# Reading a minibinder's interface with a PqqD family protein

The target is a PqqD family protein from the Erythrobacter/Porphyrobacter group: MTDILDQTWRIDDDAVANKVGEETVILHMTSGIYFGLDEIGTLLWEGLKSGATPAAVCNAIVEEYDIERATVESDLRTFLAELAENQLISHA

The starting design is an 89-residue minibinder: SMKVLNRSKALQELLKKGYITKEFVELLLEHGIIRVEDEENSVKFYDENGNVVFELIEEDGEYYLYAYEDLPEDIKEAIEKQNFKKIKQ

The predicted pose of the binder on its target:
């Protein structure tokens, strides 16, 4: 079993997004629901779009920001669960 | 954590029934037209500053477009490809 932070995730074909300031607005066109991501969620989303694992995103965040790794990992796990529950991402 | 900002059943129906395309919606997002509000007989599209940009008005089973401001040229061109009638501002 591979840790979800080490997996490659695919963004749903019906999810379209645009960055607004430091945050992201996502429309899931199938459901008609708009979602908002804060700055950490935005960094995760952008990383997934480029093919990075969440672990790689975590490393980049810890290197640039003064945030504890365990805190970043916890936040990323929460975002991944929320994105998957809303059909915005799935296992690649 | 992630927030639900808005839900538009009208947008969902417009896409499902083919009145507008996925590509049109993608273009709107690229232009910062990021929020949709359902009205009784219409759907209003707002920019990131909260200004209404255009509205799709339902009348007698047809949709027609009313623009509140001059639209970007690529959006105007995309409008020609959608399955609804147009109204000049």
């Amino acid at each position: 079993m591979t840790d979800i932070l080490d997996q490659t995730w695919r963004i749903d074909d019906d999810a379209v997004a645009n960055k607004v300031g430091e945050e992201t607005v996502i429309l899931h066109m199938t459901s008609g629901i708009y979602f908002g991501l804060d700055e950490i969620g935005t960094l995760l989303w952008e990383g997934l779009k480029s093919g990075a694992t969440p672990a790689a995103v975590c490393n980049a965040i810890v290197e640039e920001y003064d945030i504890e790794r365990a805190t970043v990992e916890s936040d990323l796990r929460t975002f991944l669960a929320e994105l998957a529950e809303n059909q915005l991402i799935s296992h690649a | 954590s992630m927030k639900v900002l808005n839900r538009s059943k009208a947008l969902q129906e417009l896409l499902k029934k083919g009145y507008i395309t996925k590509e049109f919606v993608e273009l709107l997002l690229e232009h910062g037209i990021i929020r949709v509000e359902d009205e009784e007989n219409s759907v209003k599209f707002y920019d990131e500053n909260g200004n209404v940009v255009f509205e799709l008005i339902e009348e007698d089973g047809e949709y027609y477009l009313y623009a509140y401001e001059d639209l970007p040229e690529d959006i105007k061109e995309a409008i020609e490809k959608q399955n609804f009638k147009k109204i000049k501002q």

The binder's first strand pairs with the target's backbone around Tyr34 and Gly36, placing binder Met2 among the target's Phe35, Leu37, Phe79 and Leu83. Two binder helices cover a neighboring target patch that includes Val16, Leu27 and Met29.

All structures and binding effects here are predicted by computation, and none is an experimental finding. Each step mutates the baseline, the best design so far.

## Step 1

Problem: What does V4I/L15Y do, enlarging one side chain in the first strand and another in the first helix?

Solution: The modelled interface improves, and both mutations enter the baseline. Binder Ile4 keeps valine's contact with target Phe35 and adds Ile33. Leu15 met only target Met29, whereas Tyr15 also lies against Thr30 and Asp14, hydrogen-bonding to the latter. Broader coverage probably helps, though the credit cannot be divided.

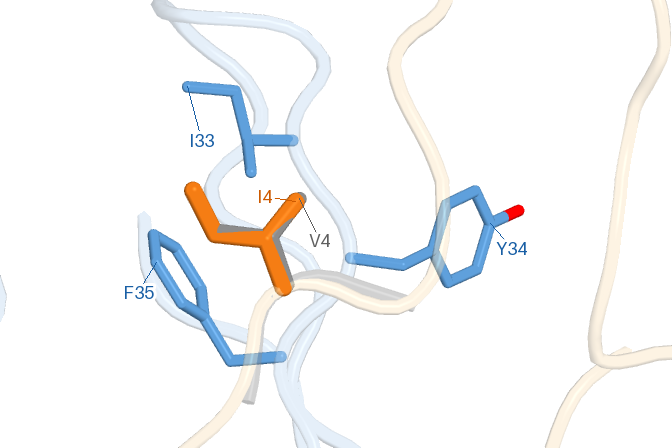
V4I beside target Ile33, Tyr34 and Phe35, with the old side chain gray, the new one orange and target residues blue. Here and below, any dashes link polar atoms that lie close in one sampled model; the description keeps to bonds found in a majority of the models.

## Step 2

Problem: How does I34L/R35V, in the second strand, affect the design?

Solution: Predicted affinity is about level, so the baseline stays. Binder Leu34 only grazes target Val20, Val25 and Tyr34, where isoleucine rested on Val25. Val35 loses arginine's faint contact with target Tyr34. Both positions seem peripheral.

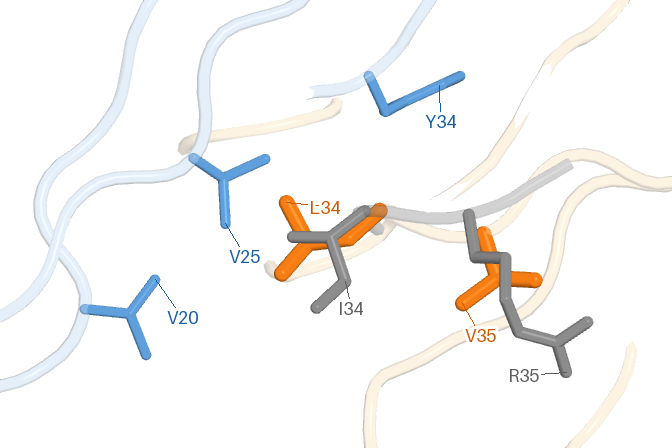
I34L/R35V with target Val20, Val25 and Tyr34.

## Step 3

Problem: What follows from L5E/Y15L, which charges the first strand and restores leucine to the first helix?

Solution: The modelled interface deteriorates sharply. Binder Glu5 preserves the backbone pairing but loses target Val25, and Leu15 gives up target Asp14 and Thr30. Burying a carboxylate against nonpolar surface is probably costly, although either mutation could contribute.

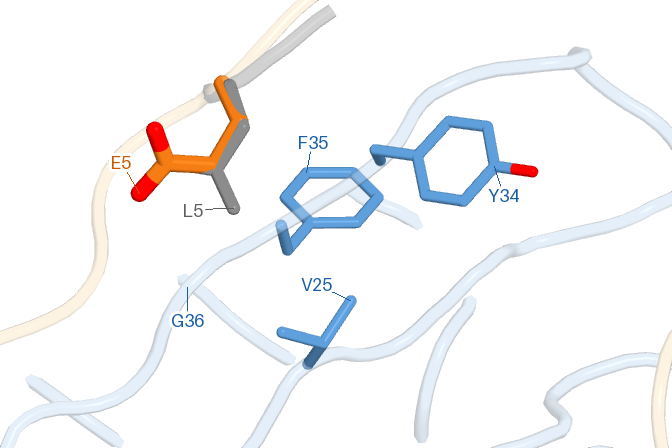
L5E with target Val25, Tyr34, Phe35 and Gly36.

## Step 4

Problem: Does N6Q, one extra methylene in the first strand, matter?

Solution: It is predicted to improve binding and joins the baseline. Like asparagine, binder Gln6 lies against target Tyr34 and shares a backbone hydrogen bond with it. The unchanged contacts do not explain the gain.

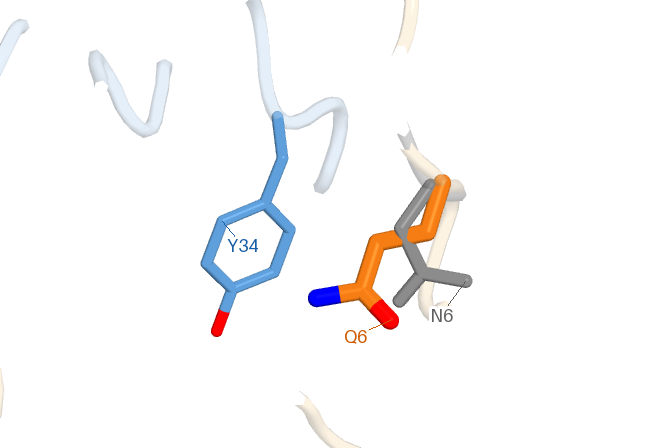
N6Q next to target Tyr34.

## Step 5

Problem: How does the design respond to L11I/I34Q, in the first helix and second strand?

Solution: Predicted affinity rises, and both mutations are carried forward. Binder Ile11 stays on target Leu27 while trading Tyr34 for Gly32. Binder Gln34 rests on target Val25, as isoleucine did. The branching of Ile11 may fit this surface better, but neither mutation is tested alone.

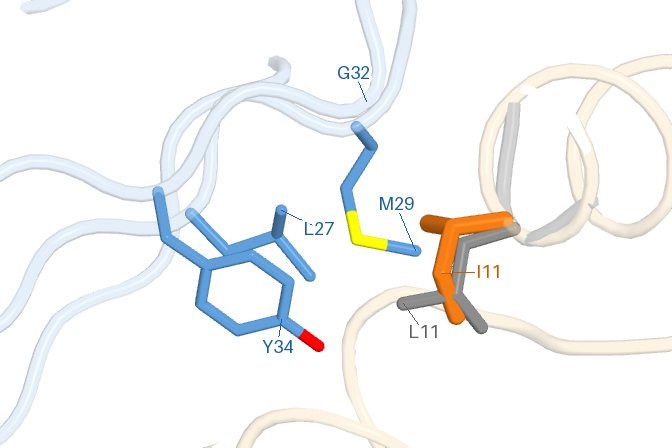
L11I with target Leu27, Met29, Gly32 and Tyr34.

## Step 6

Problem: What is the effect of E30H, which removes a negative charge from the second helix?

Solution: The calculation shows no real preference, and the baseline stands. Glutamate and histidine both merely brush target Asn18, so this position probably contributes little.

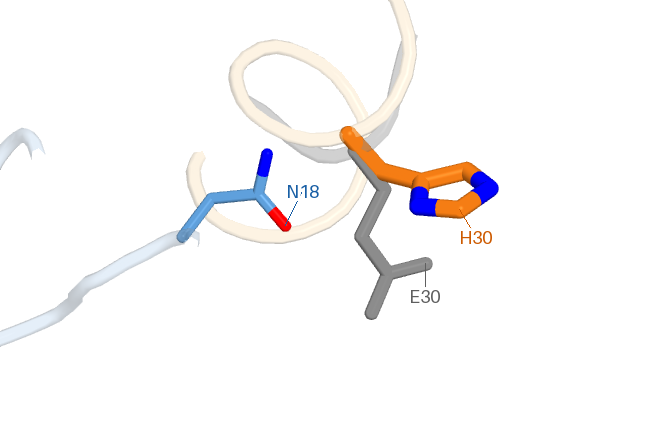
E30H near target Asn18.

## Step 7

Problem: What does S1R/M2T do at the binder's N-terminus?

Solution: The pair is predicted to impair binding. Binder Arg1 keeps the backbone hydrogen bond to target Asp38. Thr2 adds a hydrogen bond to target Glu82 but loses methionine's contacts with Phe79, Leu83 and Asn86. A short polar side chain likely leaves this largely hydrophobic pocket underfilled.

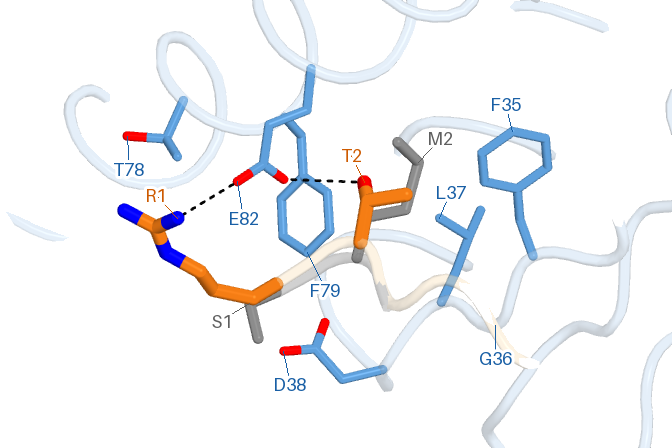
S1R/M2T with target residues including Phe35, Leu37, Asp38, Phe79 and Glu82.

## Step 8

Problem: How does L5Q/K22D, in the first strand and second helix, fare?

Solution: This variant is expected to be a weaker binder. Binder Gln5 loses target Val25, as glutamate did. Asp22 drops lysine's hydrogen bond to the backbone of target Asp13 and brings a negative charge close to target Asp14. Lost packing and repulsion are both plausible causes.

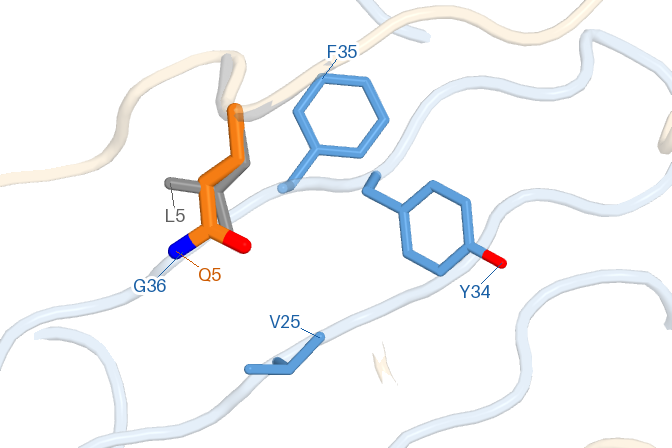
L5Q with target Val25, Tyr34, Phe35 and Gly36.

## Step 9

Problem: What happens with L5Y/Y15M, which adds a ring to the first strand and takes one from the first helix?

Solution: Predicted affinity falls steeply. Binder Tyr5 retains all of leucine's contacts, while Met15 keeps target Met29 but loses Asp14 and Thr30. Binder Ile11 and Ile20 also lose contacts. The missing ring at position 15 may be responsible, or the bulkier Tyr5 may shift the fit.

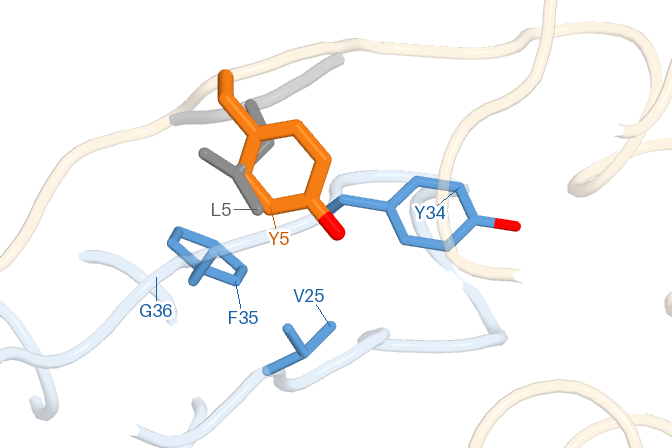
L5Y with target Val25, Tyr34, Phe35 and Gly36.

## Step 10

Problem: How does the first strand take M2L/Q6K?

Solution: The calculation disfavors it. Binder Leu2 gains target Leu88 but, like threonine, misses Phe79. Lys6 keeps glutamine's contacts, while binder Leu5 slips off target Val25. Methionine's long, flexible chain may suit the pocket better, though the new charge could also matter.

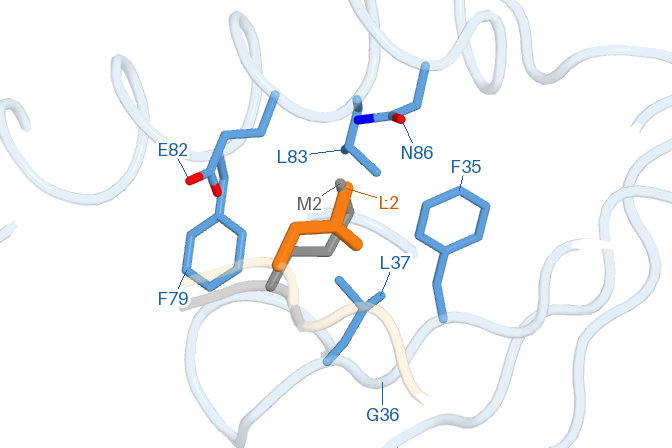
M2L among target residues including Phe35, Leu37, Phe79 and Leu83.

## Step 11

Problem: What comes of Y15F/I20L, in the first helix and the following loop?

Solution: Predicted binding is essentially unchanged, and the baseline is retained. Binder Phe15 cannot hydrogen-bond to target Asp14 but still covers Asp14, Met29 and Thr30. Leu20 loses isoleucine's contact with target Met29. This suggests that the ring at position 15 matters more than its hydroxyl.

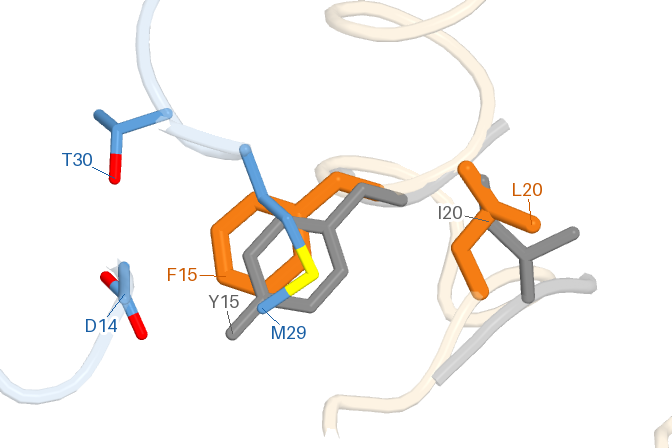
Y15F/I20L with target Asp14, Met29 and Thr30.

## Step 12

Problem: What results from S1A/I11A, two alanines at the N-terminus and in the first helix?

Solution: A much weaker binder is expected. Binder Ala1 keeps the backbone hydrogen bond to target Asp38, but Ala11 loses Leu27 and Gly32 and has no steady partner. The gap at position 11 is the likelier cause.

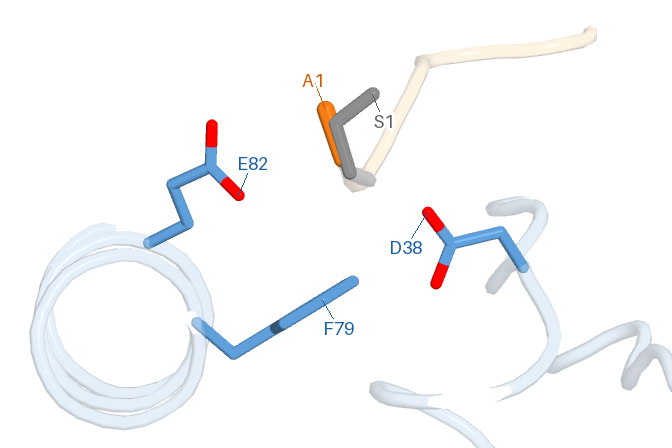
S1A with target Asp38, Phe79 and Glu82.

## Step 13

Problem: Does L29M, in the second helix, change the prediction?

Solution: The modelled interface is about as good as before, so the baseline keeps leucine. Binder Met29 retains target Val16, Ala17 and Asn18 and adds Val25, while binder Gln34 gains a hydrogen bond to Asn18. Extra contacts evidently need not bring a gain.

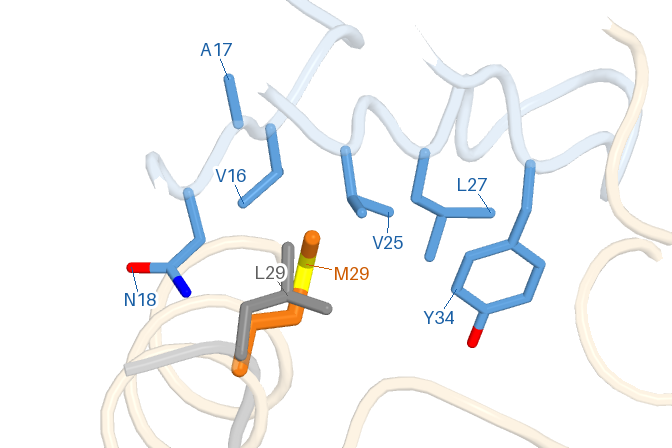
L29M with target residues including Val16, Ala17, Asn18 and Val25.

## Step 14

Problem: What does I11Y/V25L do, enlarging a side chain in each of the first two helices?

Solution: It is predicted to impair binding severely. Binder Tyr11 stays on target Leu27 but exchanges Gly32 for Tyr34, and binder Leu25 loses target Val16. Both residues meet target Leu27, so their added bulk may crowd that patch.

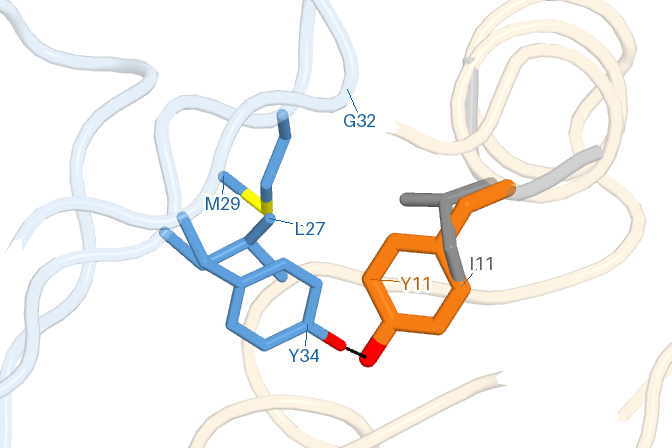
I11Y with target Leu27, Met29, Gly32 and Tyr34.

## Step 15

Problem: How does V36K, a charge in the second strand, play out?

Solution: The calculation strongly disfavors it. Binder Val36 sat against target Tyr34, whereas lysine finds no lasting contact. Binder Ser1, Ile11 and Ile20 lose contacts too, suggesting that this small hydrophobic residue helps seat the whole binder.

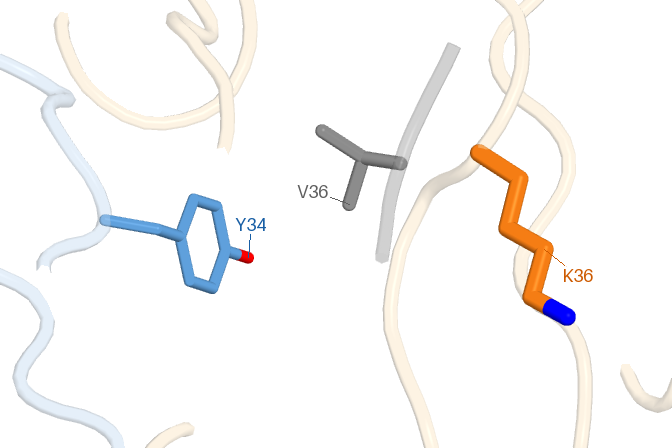
V36K near target Tyr34.

## Step 16

Problem: What follows from I4L/L29I, two isomer swaps in the first strand and second helix?

Solution: The modelled interface deteriorates. Binder Leu4 keeps target Ile33 but loses Phe35. Ile29 gains target Val25 but gives up Val16, Ala17 and the backbone hydrogen bond to Asn18. Since size is unchanged, branching probably matters at one or both positions.

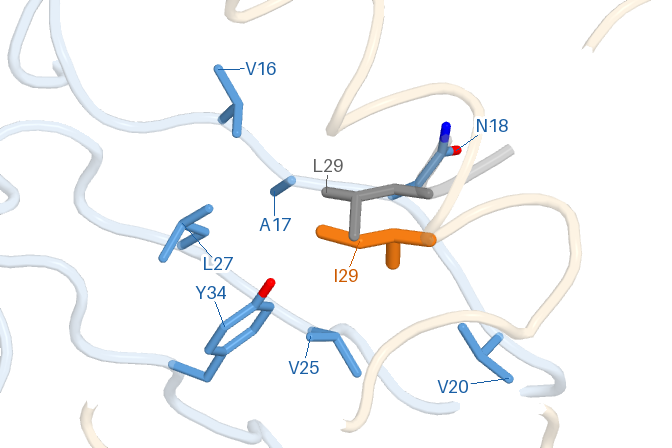
L29I with target residues including Val16, Ala17, Asn18 and Val25.

## The resulting design

The best design is the baseline from step 5, carrying V4I/N6Q/L11I/L15Y/I34Q: SMKILQRSKAIQELYKKGYITKEFVELLLEHGIQRVEDEENSVKFYDENGNVVFELIEEDGEYYLYAYEDLPEDIKEAIEKQNFKKIKQ

It is predicted to bind far better than the starting design, and its interface is modelled with confidence.

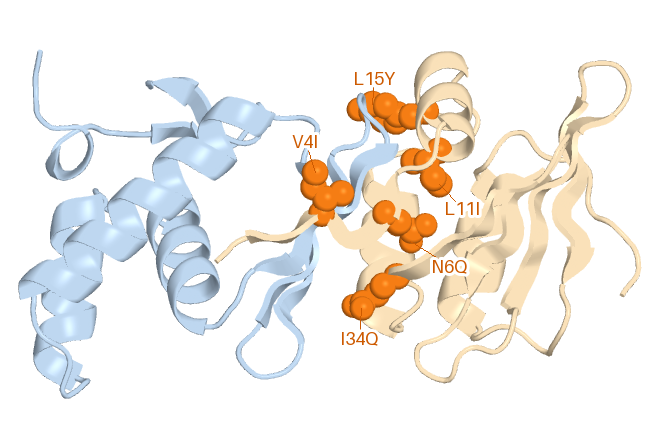
The final complex, with the target pale blue, the binder pale orange and side chains that differ from the start as orange spheres.

## What this target wants

The predictions favor a binder strand paired with target Gly36 and Tyr34. Along it, they favor Met2 reaching target Phe79, Ile4 spanning Ile33 and Phe35, Leu5 against Val25, and glutamine at position 6.

Elsewhere on the binder, they favor Ile11 and Val25 around target Leu27, an aromatic ring at position 15 over target Asp14, Met29 and Thr30, leucine or methionine at position 29, and Val36 against target Tyr34. Binder positions 30, 34 and 35 appear more tolerant.

The clearest thing to avoid is lysine at binder position 36. From paired mutations, with less certainty, the calculation also disfavors shortening Met2, polar or bulky residues at position 5, a much smaller or larger residue at position 11, losing the ring at position 15, and an acid at position 22 beside target Asp14.